Researcher: The target is a DUF3168 domain-containing protein from Bradyrhizobium.

Target sequence: MALTDPAADLRAAIEAKLLATPALFALIEKRIFDRVPAKPDYPLVTIGNIQVLPESADGVDAAESIVTVHVWDQYKRADKAKPVGALVISALHEEELQTDGVGTQSILLESANYLRDPDGVTNHGILTFSILTDANTD

Starting nanobody, numbered sequentially: QVQLVETGGGLVQPGGSLKLSCAASGSFSNFFYFGWYRQAPGKQRELVATMNILGTIYSEDSVKGRFTISRDNAKNTVYLQMNSLKPEDTAVYYCNALSDDFPIREYWGQGTQVTVSS

The predicted pose of the binder on its target:
Amino acid sequence: MALTDPAADLRAAIEAKLLATPALFALIEKRIFDRVPAKPDYPLVTIGNIQVLPESADGVDAAESIVTVHVWDQYKRADKAKPVGALVISALHEEELQTDGVGTQSILLESANYLRDPDGVTNHGILTFSILTDANTD
Amino acid sequence: QVQLVETGGGLVQPGGSLKLSCAASGSFSNFFYFGWYRQAPGKQRELVATMNILGTIYSEDSVKGRFTISRDNAKNTVYLQMNSLKPEDTAVYYCNALSDDFPIREYWGQGTQVTVSS
């Protein structure tokens, strides 16, 4: 028996959308990971855990998912985490995701935070998105 | 609803070694940062070593070369290997982790005492 994993479907759709964004590709190429290889090139993006939340909407049955997309750069002066983060936001915010077997899914930015990790060398963007599945079709 | 539990503290002679463990209850897969901190009596808690999900490791200068942070994903456990221990290393050691749950959550363990004394 195969368990349906909507988180894996959403993760794949987000990755596909990011890979299809030429300006982002120019900075990170294909460096979008779940599991980062040893000694990776920077900047890079990781797609974090997808948290499914209960959702209730007027006249629509919809599930809400929360995903955090992380941007990582190791640069001691001007960093590229913010430019990459801006492109991730532009590629995803208010877009529609293509997933198997469900209706239209919309992705929206909830928050963007940029920090330097305690190691003093890692610049880190934390971009939180909500994803709503609309079972209605026009 | 993750809890972090440190073990492995104790009394050790100068020059000795200890390995601290920090085991997580529940899911470990959504953490992106792990750290060890320590607090000596009457002092502020200070950072000792960190690891992120990229495998980037940082150690404070006072412990660099002597302490090594590592992780076993299968056991949901983070370690601190402490070698060449000095009396100055005497402190309560705390495990710290950040998860990417919304909102981002910070977790701390209860601490484990390390005492280095002849």
């Amino acid at each position: 028996m195969a368990l349906t994993d909507p988180a894996a479907d959403l993760r794949a759709a987000i990755e596909a959308k990011l890979l299809a964004t030429p300006a982002l590709f120019a900075l990170i190429e294909k460096r979008i990971f779940d599991r980062v290889p040893a000694k990776p090139d920077y900047p890079l993006v990781t797609i974090g855990n997808i948290q499914v939340l209960p959702e209730s909407a007027d006249g629509v049955d919809a599930a809400e998912s929360i995903v955090t997309v992380h941007v990582w750069d190791q640069y001691k002066r001007a960093d590229k985490a913010k430019p990459v983060g801006a492109l991730v936001i532009s590629a995803l915010h208010e877009e529609e995701l293509q997933t198997d077997g469900v209706g239209t899914q919309s992705i929206l930015l909830e928050s963007a935070n940029y920090l330097r990790d305690p190691d003093g060398v890692t610049n880190h963007g934390i971009l939180t998105f909500s994803i709503l599945t609309d079972a209605n079709t026009d | 609803q993750v809890q972090l539990v440190e073990t492995g503290g104790g009394l050790v002679q100068p020059g000795g070694s200890l390995k601290l463990s920090c085991a997580a209850s529940g899911s470990f897969s959504n953490f992106f940062y792990f750290g060890w901190y320590r607090q000596a009596p009457g002092k502020q808690r200070e950072l000792v070593a960190t690891m992120n999900i990229l495998g980037t490791i940082y150690s404070e200068d006072s412990v660099k070369g002597r302490f090594t942070i590592s992780r076993d994903n299968a056991k949901n456990t983070v370690y601190l290997q402490m070698n060449s221990l000095k009396p100055e290393d005497t402190a309560v050691y705390y495990c710290n982790a950040l998860s990417d749950d919304f909102p981002i959550r910070e977790y701390w363990g209860q601490g484990t005492q390390v005492t280095v004394s002849s």

Modeller: All structures and binding outcomes here are computed, and none has been checked by experiment.

Researcher: What does I53Y do in the binder's CDR2?

Modeller: Predicted affinity decreases. Neither this design nor the starting template docks convincingly, so no contacts can explain why.

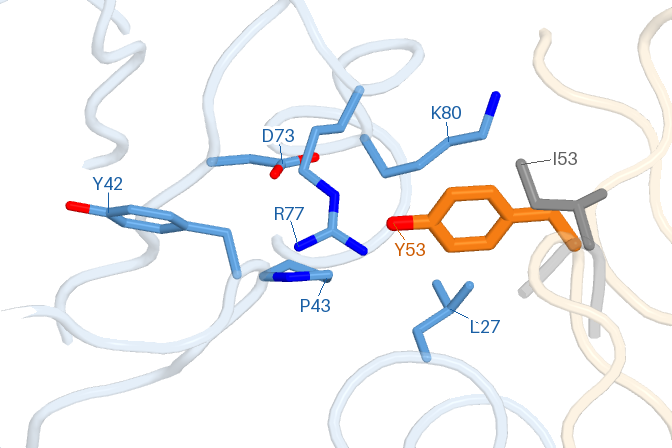
I53Y near target Y42, P43 and D73, with the old binder overlaid on the new pose; old side chains are gray, new ones orange and target residues blue. In every panel, a dashed line is a polar contact in that particular model; a bond that most other predictions lack is treated as absent in the text.

Researcher: And F32I in CDR1?

Modeller: It underperforms in silico. An aromatic ring gives way to a smaller, branched side chain, and the binding mode stays uncertain.

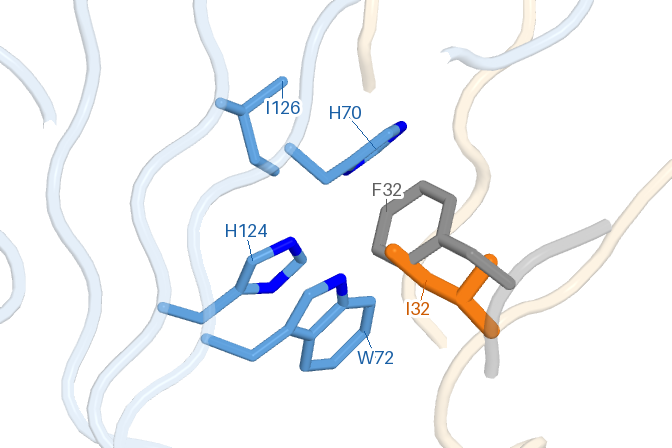
F32I with target H70, W72, H124 and I126.

Researcher: What about L54Q in CDR2?

Modeller: Predicted affinity decreases with this polar replacement for leucine. Again, there is no dependable pose to interpret.

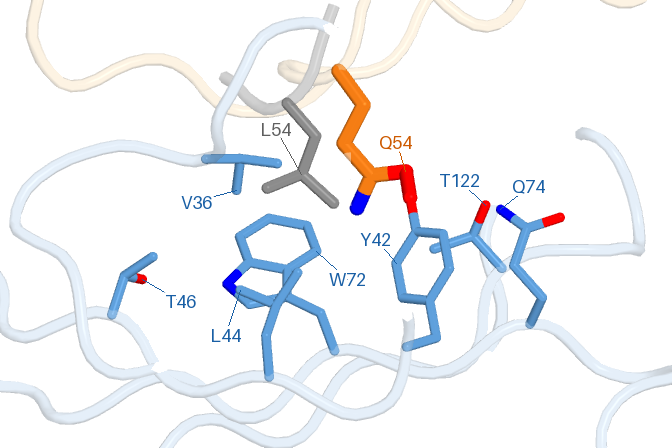
L54Q with target V36, Y42 and W72.

Researcher: How does F102M fare in CDR3?

Modeller: It underperforms the template in silico. Methionine is hydrophobic but more flexible than phenylalanine, and the docking remains unresolved.

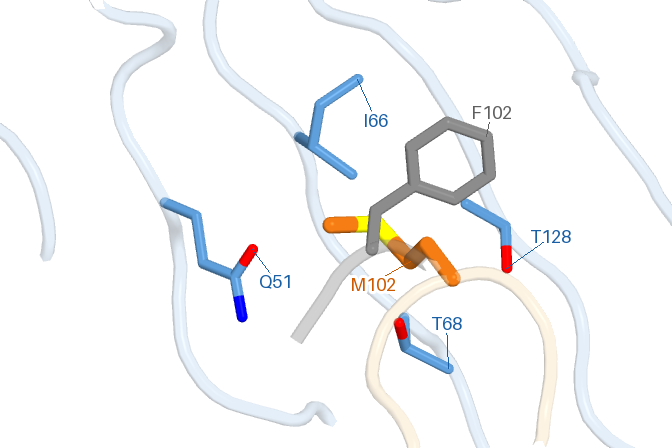
F102M with target Q51, I66, T68 and T128.

Researcher: And D100L, in the same loop?

Modeller: Predicted affinity decreases. Leucine removes a charge and a hydrogen-bond acceptor, though neither residue has reliable contacts to compare.

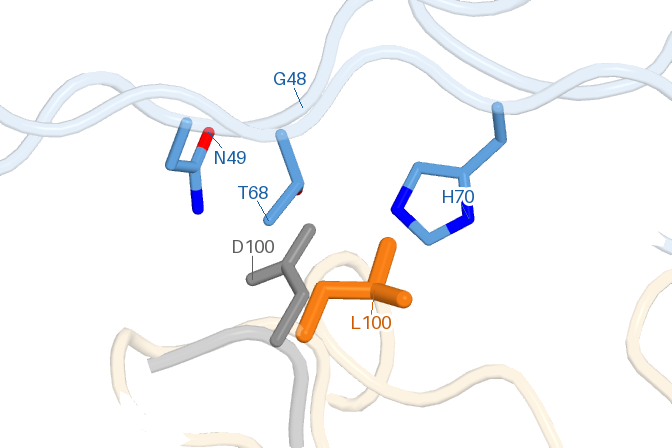
D100L with target N49, T68 and H70.

Researcher: What happens with F102D?

Modeller: This design underperforms in silico. A small acid replaces the ring, and the binder's placement is still unclear.

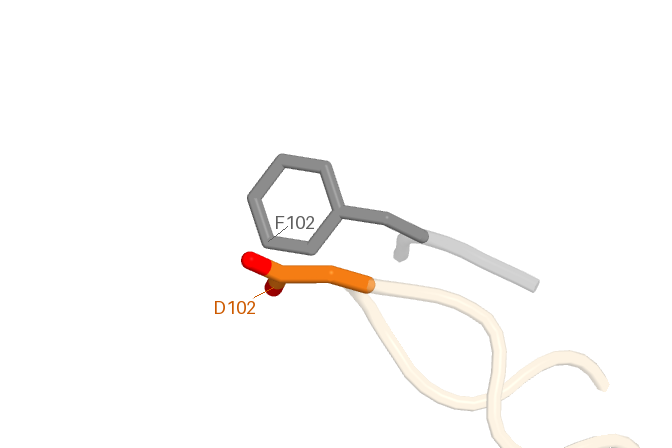
F102D with the old binder overlaid and no target residue close enough to draw.

Researcher: What about N52D in CDR2?

Modeller: Predicted affinity decreases. Aspartate keeps asparagine's shape while trading its hydrogen-bond donor for a negative charge, but no trustworthy pose shows the consequence.

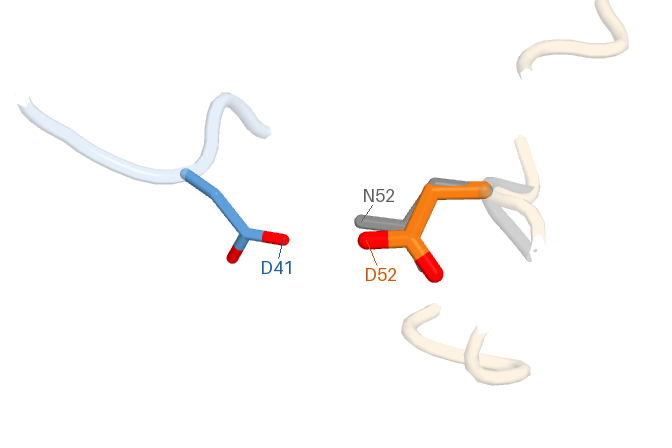
N52D near target D41, with the old binder overlaid.

Researcher: And Y33R in CDR1?

Modeller: Predicted affinity increases, and this design becomes the template. With tyrosine the docking is uncertain, whereas R33 forms a salt bridge with target D117 and rests against P118. A long, positive side chain suits this acidic target loop, and the charge pair probably helps fix the binder's position.

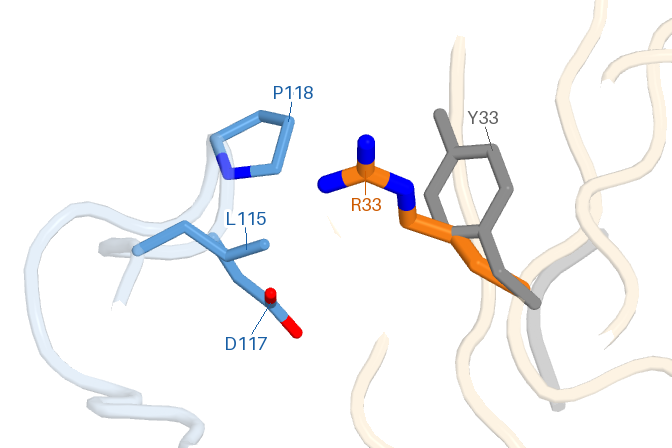
Y33R with target L115, D117 and P118.

Researcher: What does F102M do with R33 in place?

Modeller: It underperforms in silico here too. The template's F102 lies against target I66, E110 and T128, but with methionine the pose becomes unreliable. That suggests a flat, rigid ring covers this strand surface better than a flexible chain.

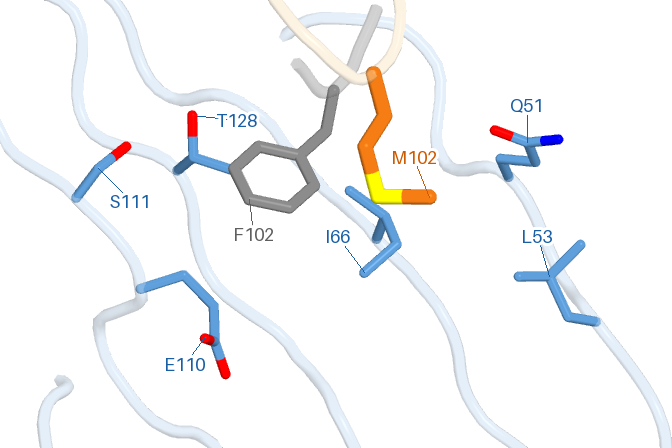
F102M with target I66, E110 and T128.

Researcher: And F102W?

Modeller: Predicted affinity is essentially unchanged, so F102 stays. Tryptophan keeps the contacts with target I66 and T128, loses E110, and makes a backbone hydrogen bond to Q51. A larger ring seems to fit without any net benefit.

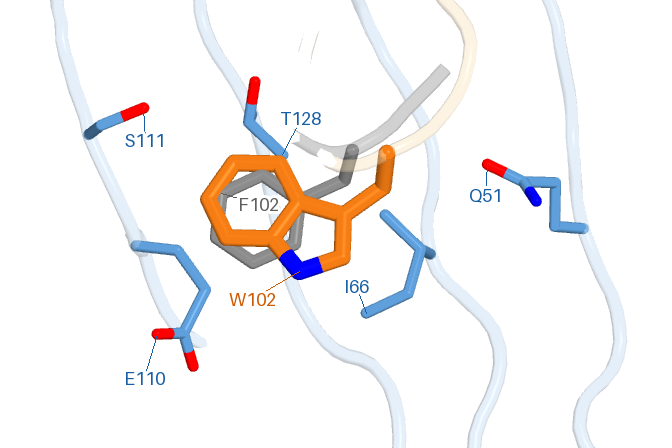
F102W with target Q51, I66, E110 and T128.

Researcher: How does L54P fare?

Modeller: Predicted affinity increases sharply, and the edit joins R33 in the template. Leucine touches target V36, Y42 and W72. Proline keeps only the two aromatics, and the binder's I53 also loses its packing against W72. Lost contacts cannot explain the gain. Proline may stiffen CDR2 in a useful shape while its ring nestles against the aromatics, which the flexible, polar glutamine tried earlier would do less well.

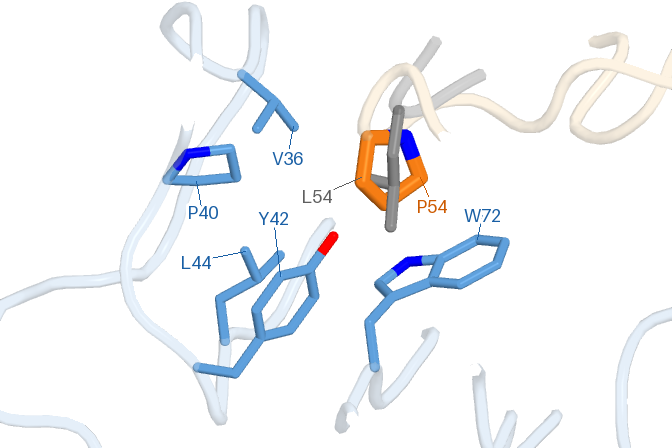
L54P with target V36, Y42 and W72.

Researcher: What about I53P, next door?

Modeller: It underperforms badly in silico. The binder's I53 only grazes target V36 and W72, yet proline leaves the docking in doubt. The cause may lie within CDR2, since proline restricts the backbone and removes its amide hydrogen.

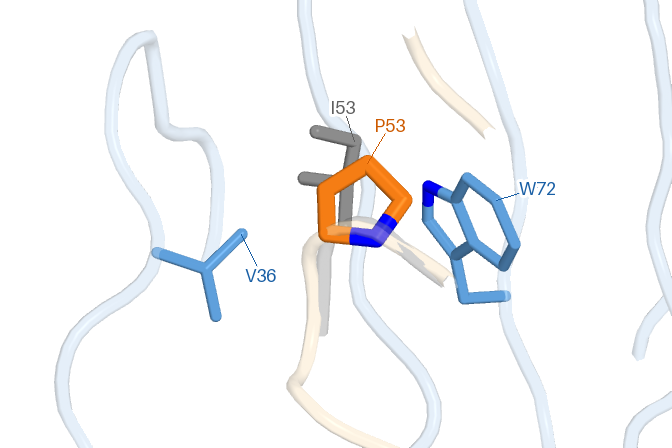
I53P with target V36 and W72.

Researcher: And N52S?

Modeller: Predicted affinity decreases steeply. N52 sits against target W72 and hydrogen-bonds to D117, while serine keeps only the W72 contact. Serine is probably too short to reach D117. The earlier aspartate has the length but could not donate that bond, so the amide appears to matter.

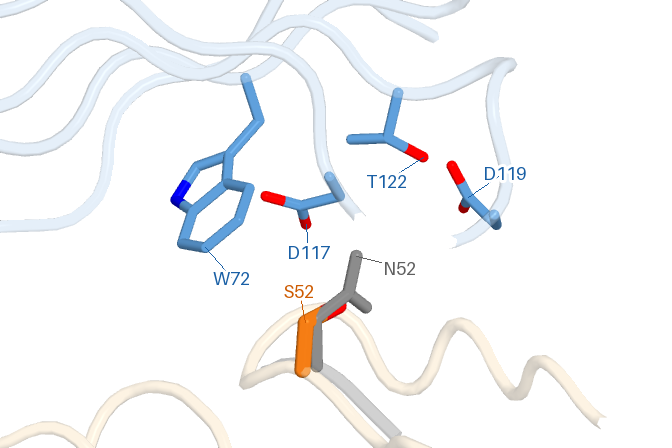
N52S with target W72, D117 and D119.

Researcher: What does F32Y do?

Modeller: It outperforms the template in silico and is carried forward. Both rings lie against target H70, W72, H124 and I126. Elsewhere, the binder's F102 loses contact with target T128, and its I104 with target I126. The contacts don't account for the gain, though a hydroxyl may suit the partly polar surroundings of two histidines. The earlier isoleucine result fits a preference for an aromatic here.

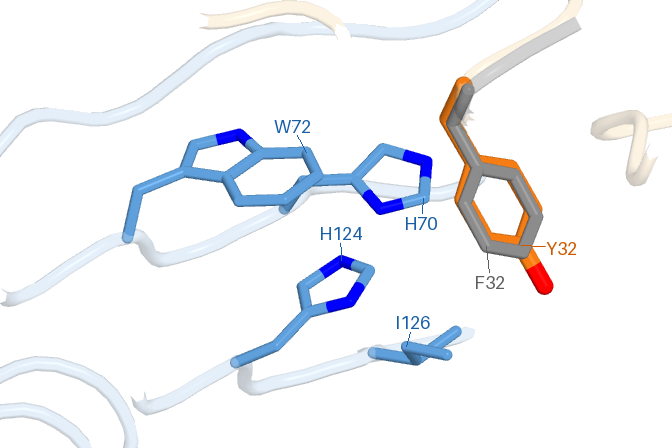
F32Y with target H70, W72, H124 and I126.

Researcher: How about F102Y?

Modeller: Predicted affinity holds about level, and the template keeps F102. Both residues touch target I66 and bond to Q51 through the backbone. Tyrosine also reaches target L53, to no evident advantage. All three aromatics appear acceptable at this position.

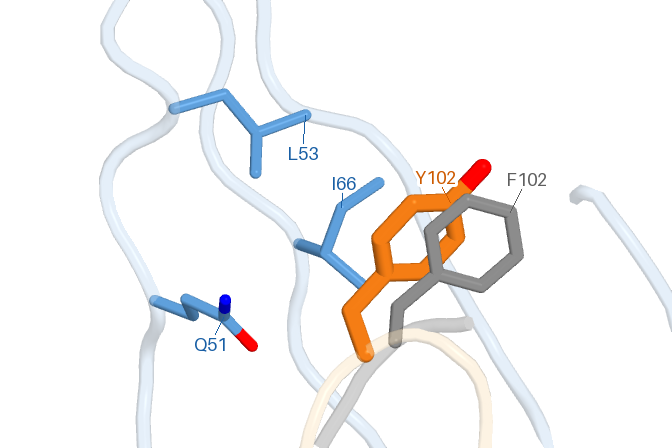
F102Y with target Q51, L53 and I66.

Researcher: And F28I in CDR1?

Modeller: The design underperforms in silico. Neither residue makes a consistent contact with the target, so the interface offers no explanation. F28 might support the shape of the loop that carries Y32 and R33.

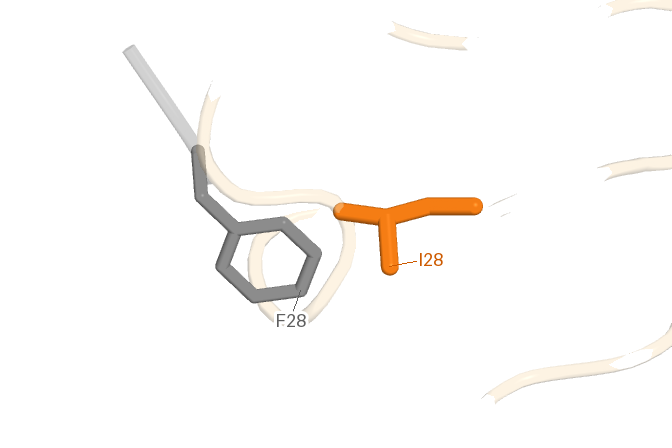
F28I with the old binder overlaid and no target residue close enough to draw.

Researcher: What does I53P do now that Y32 is present?

Modeller: Once more, predicted affinity decreases greatly. The binder's I53 just brushes target V36, T46 and W72, and proline again leaves no credible pose. Tyrosine also fared worse at the start, so isoleucine may suit the loop's shape in a way neither replacement does.

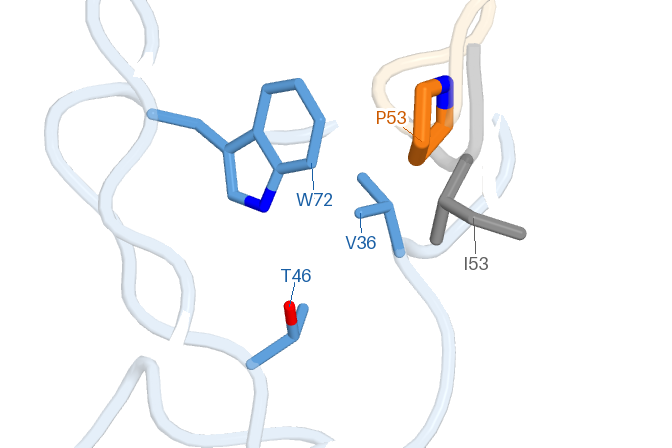
I53P with target V36, T46 and W72.

Researcher: Which design is best overall?

Modeller: The one combining Y33R, L54P and F32Y. It far outperforms the start in silico and has a confidently predicted interface.

Its sequence is: QVQLVETGGGLVQPGGSLKLSCAASGSFSNFYRFGWYRQAPGKQRELVATMNIPGTIYSEDSVKGRFTISRDNAKNTVYLQMNSLKPEDTAVYYCNALSDDFPIREYWGQGTQVTVSS

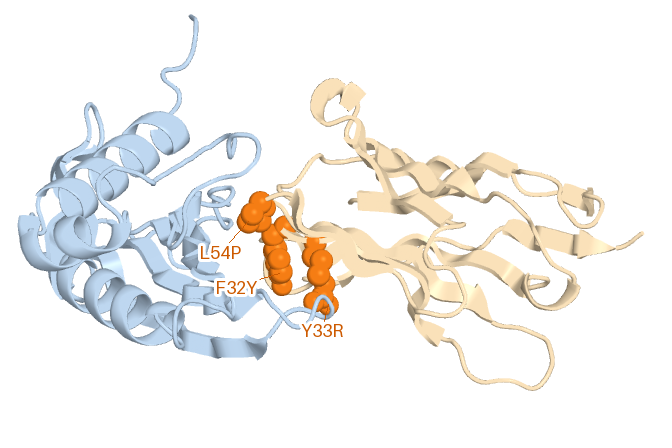
The final complex, with the target pale blue, the binder pale orange and the side chains changed by F32Y, Y33R and L54P as orange spheres.

Researcher: So what does this target want from a binder?

Modeller: The predictions favor a binder that engages both the acidic loop and the neighboring strands. Target D117 pairs with a positive arginine at binder position 33 and with the asparagine amide at 52. Binder L47, T50 and Y58 join R33 around target P118, while T56 hydrogen-bonds to target Q74 and, like Y58, touches D119.

The target's aromatic residues favor rings: tyrosine at binder position 32 against H70, W72, H124 and I126, and proline at 54 against Y42 and W72. In CDR3, position 102 does best with an aromatic over target I66, its backbone bonding to Q51. Binder D100 and R105 add hydrogen bonds to target H70 and T68, respectively.

The predictions argue against proline at binder position 53, serine at 52 and methionine at 102. They also favor keeping F28 which, like I53, matters more than its contacts suggest. F32I, N52D, I53Y, L54Q, D100L and F102D are disfavored too, though only in designs whose docking is uncertain.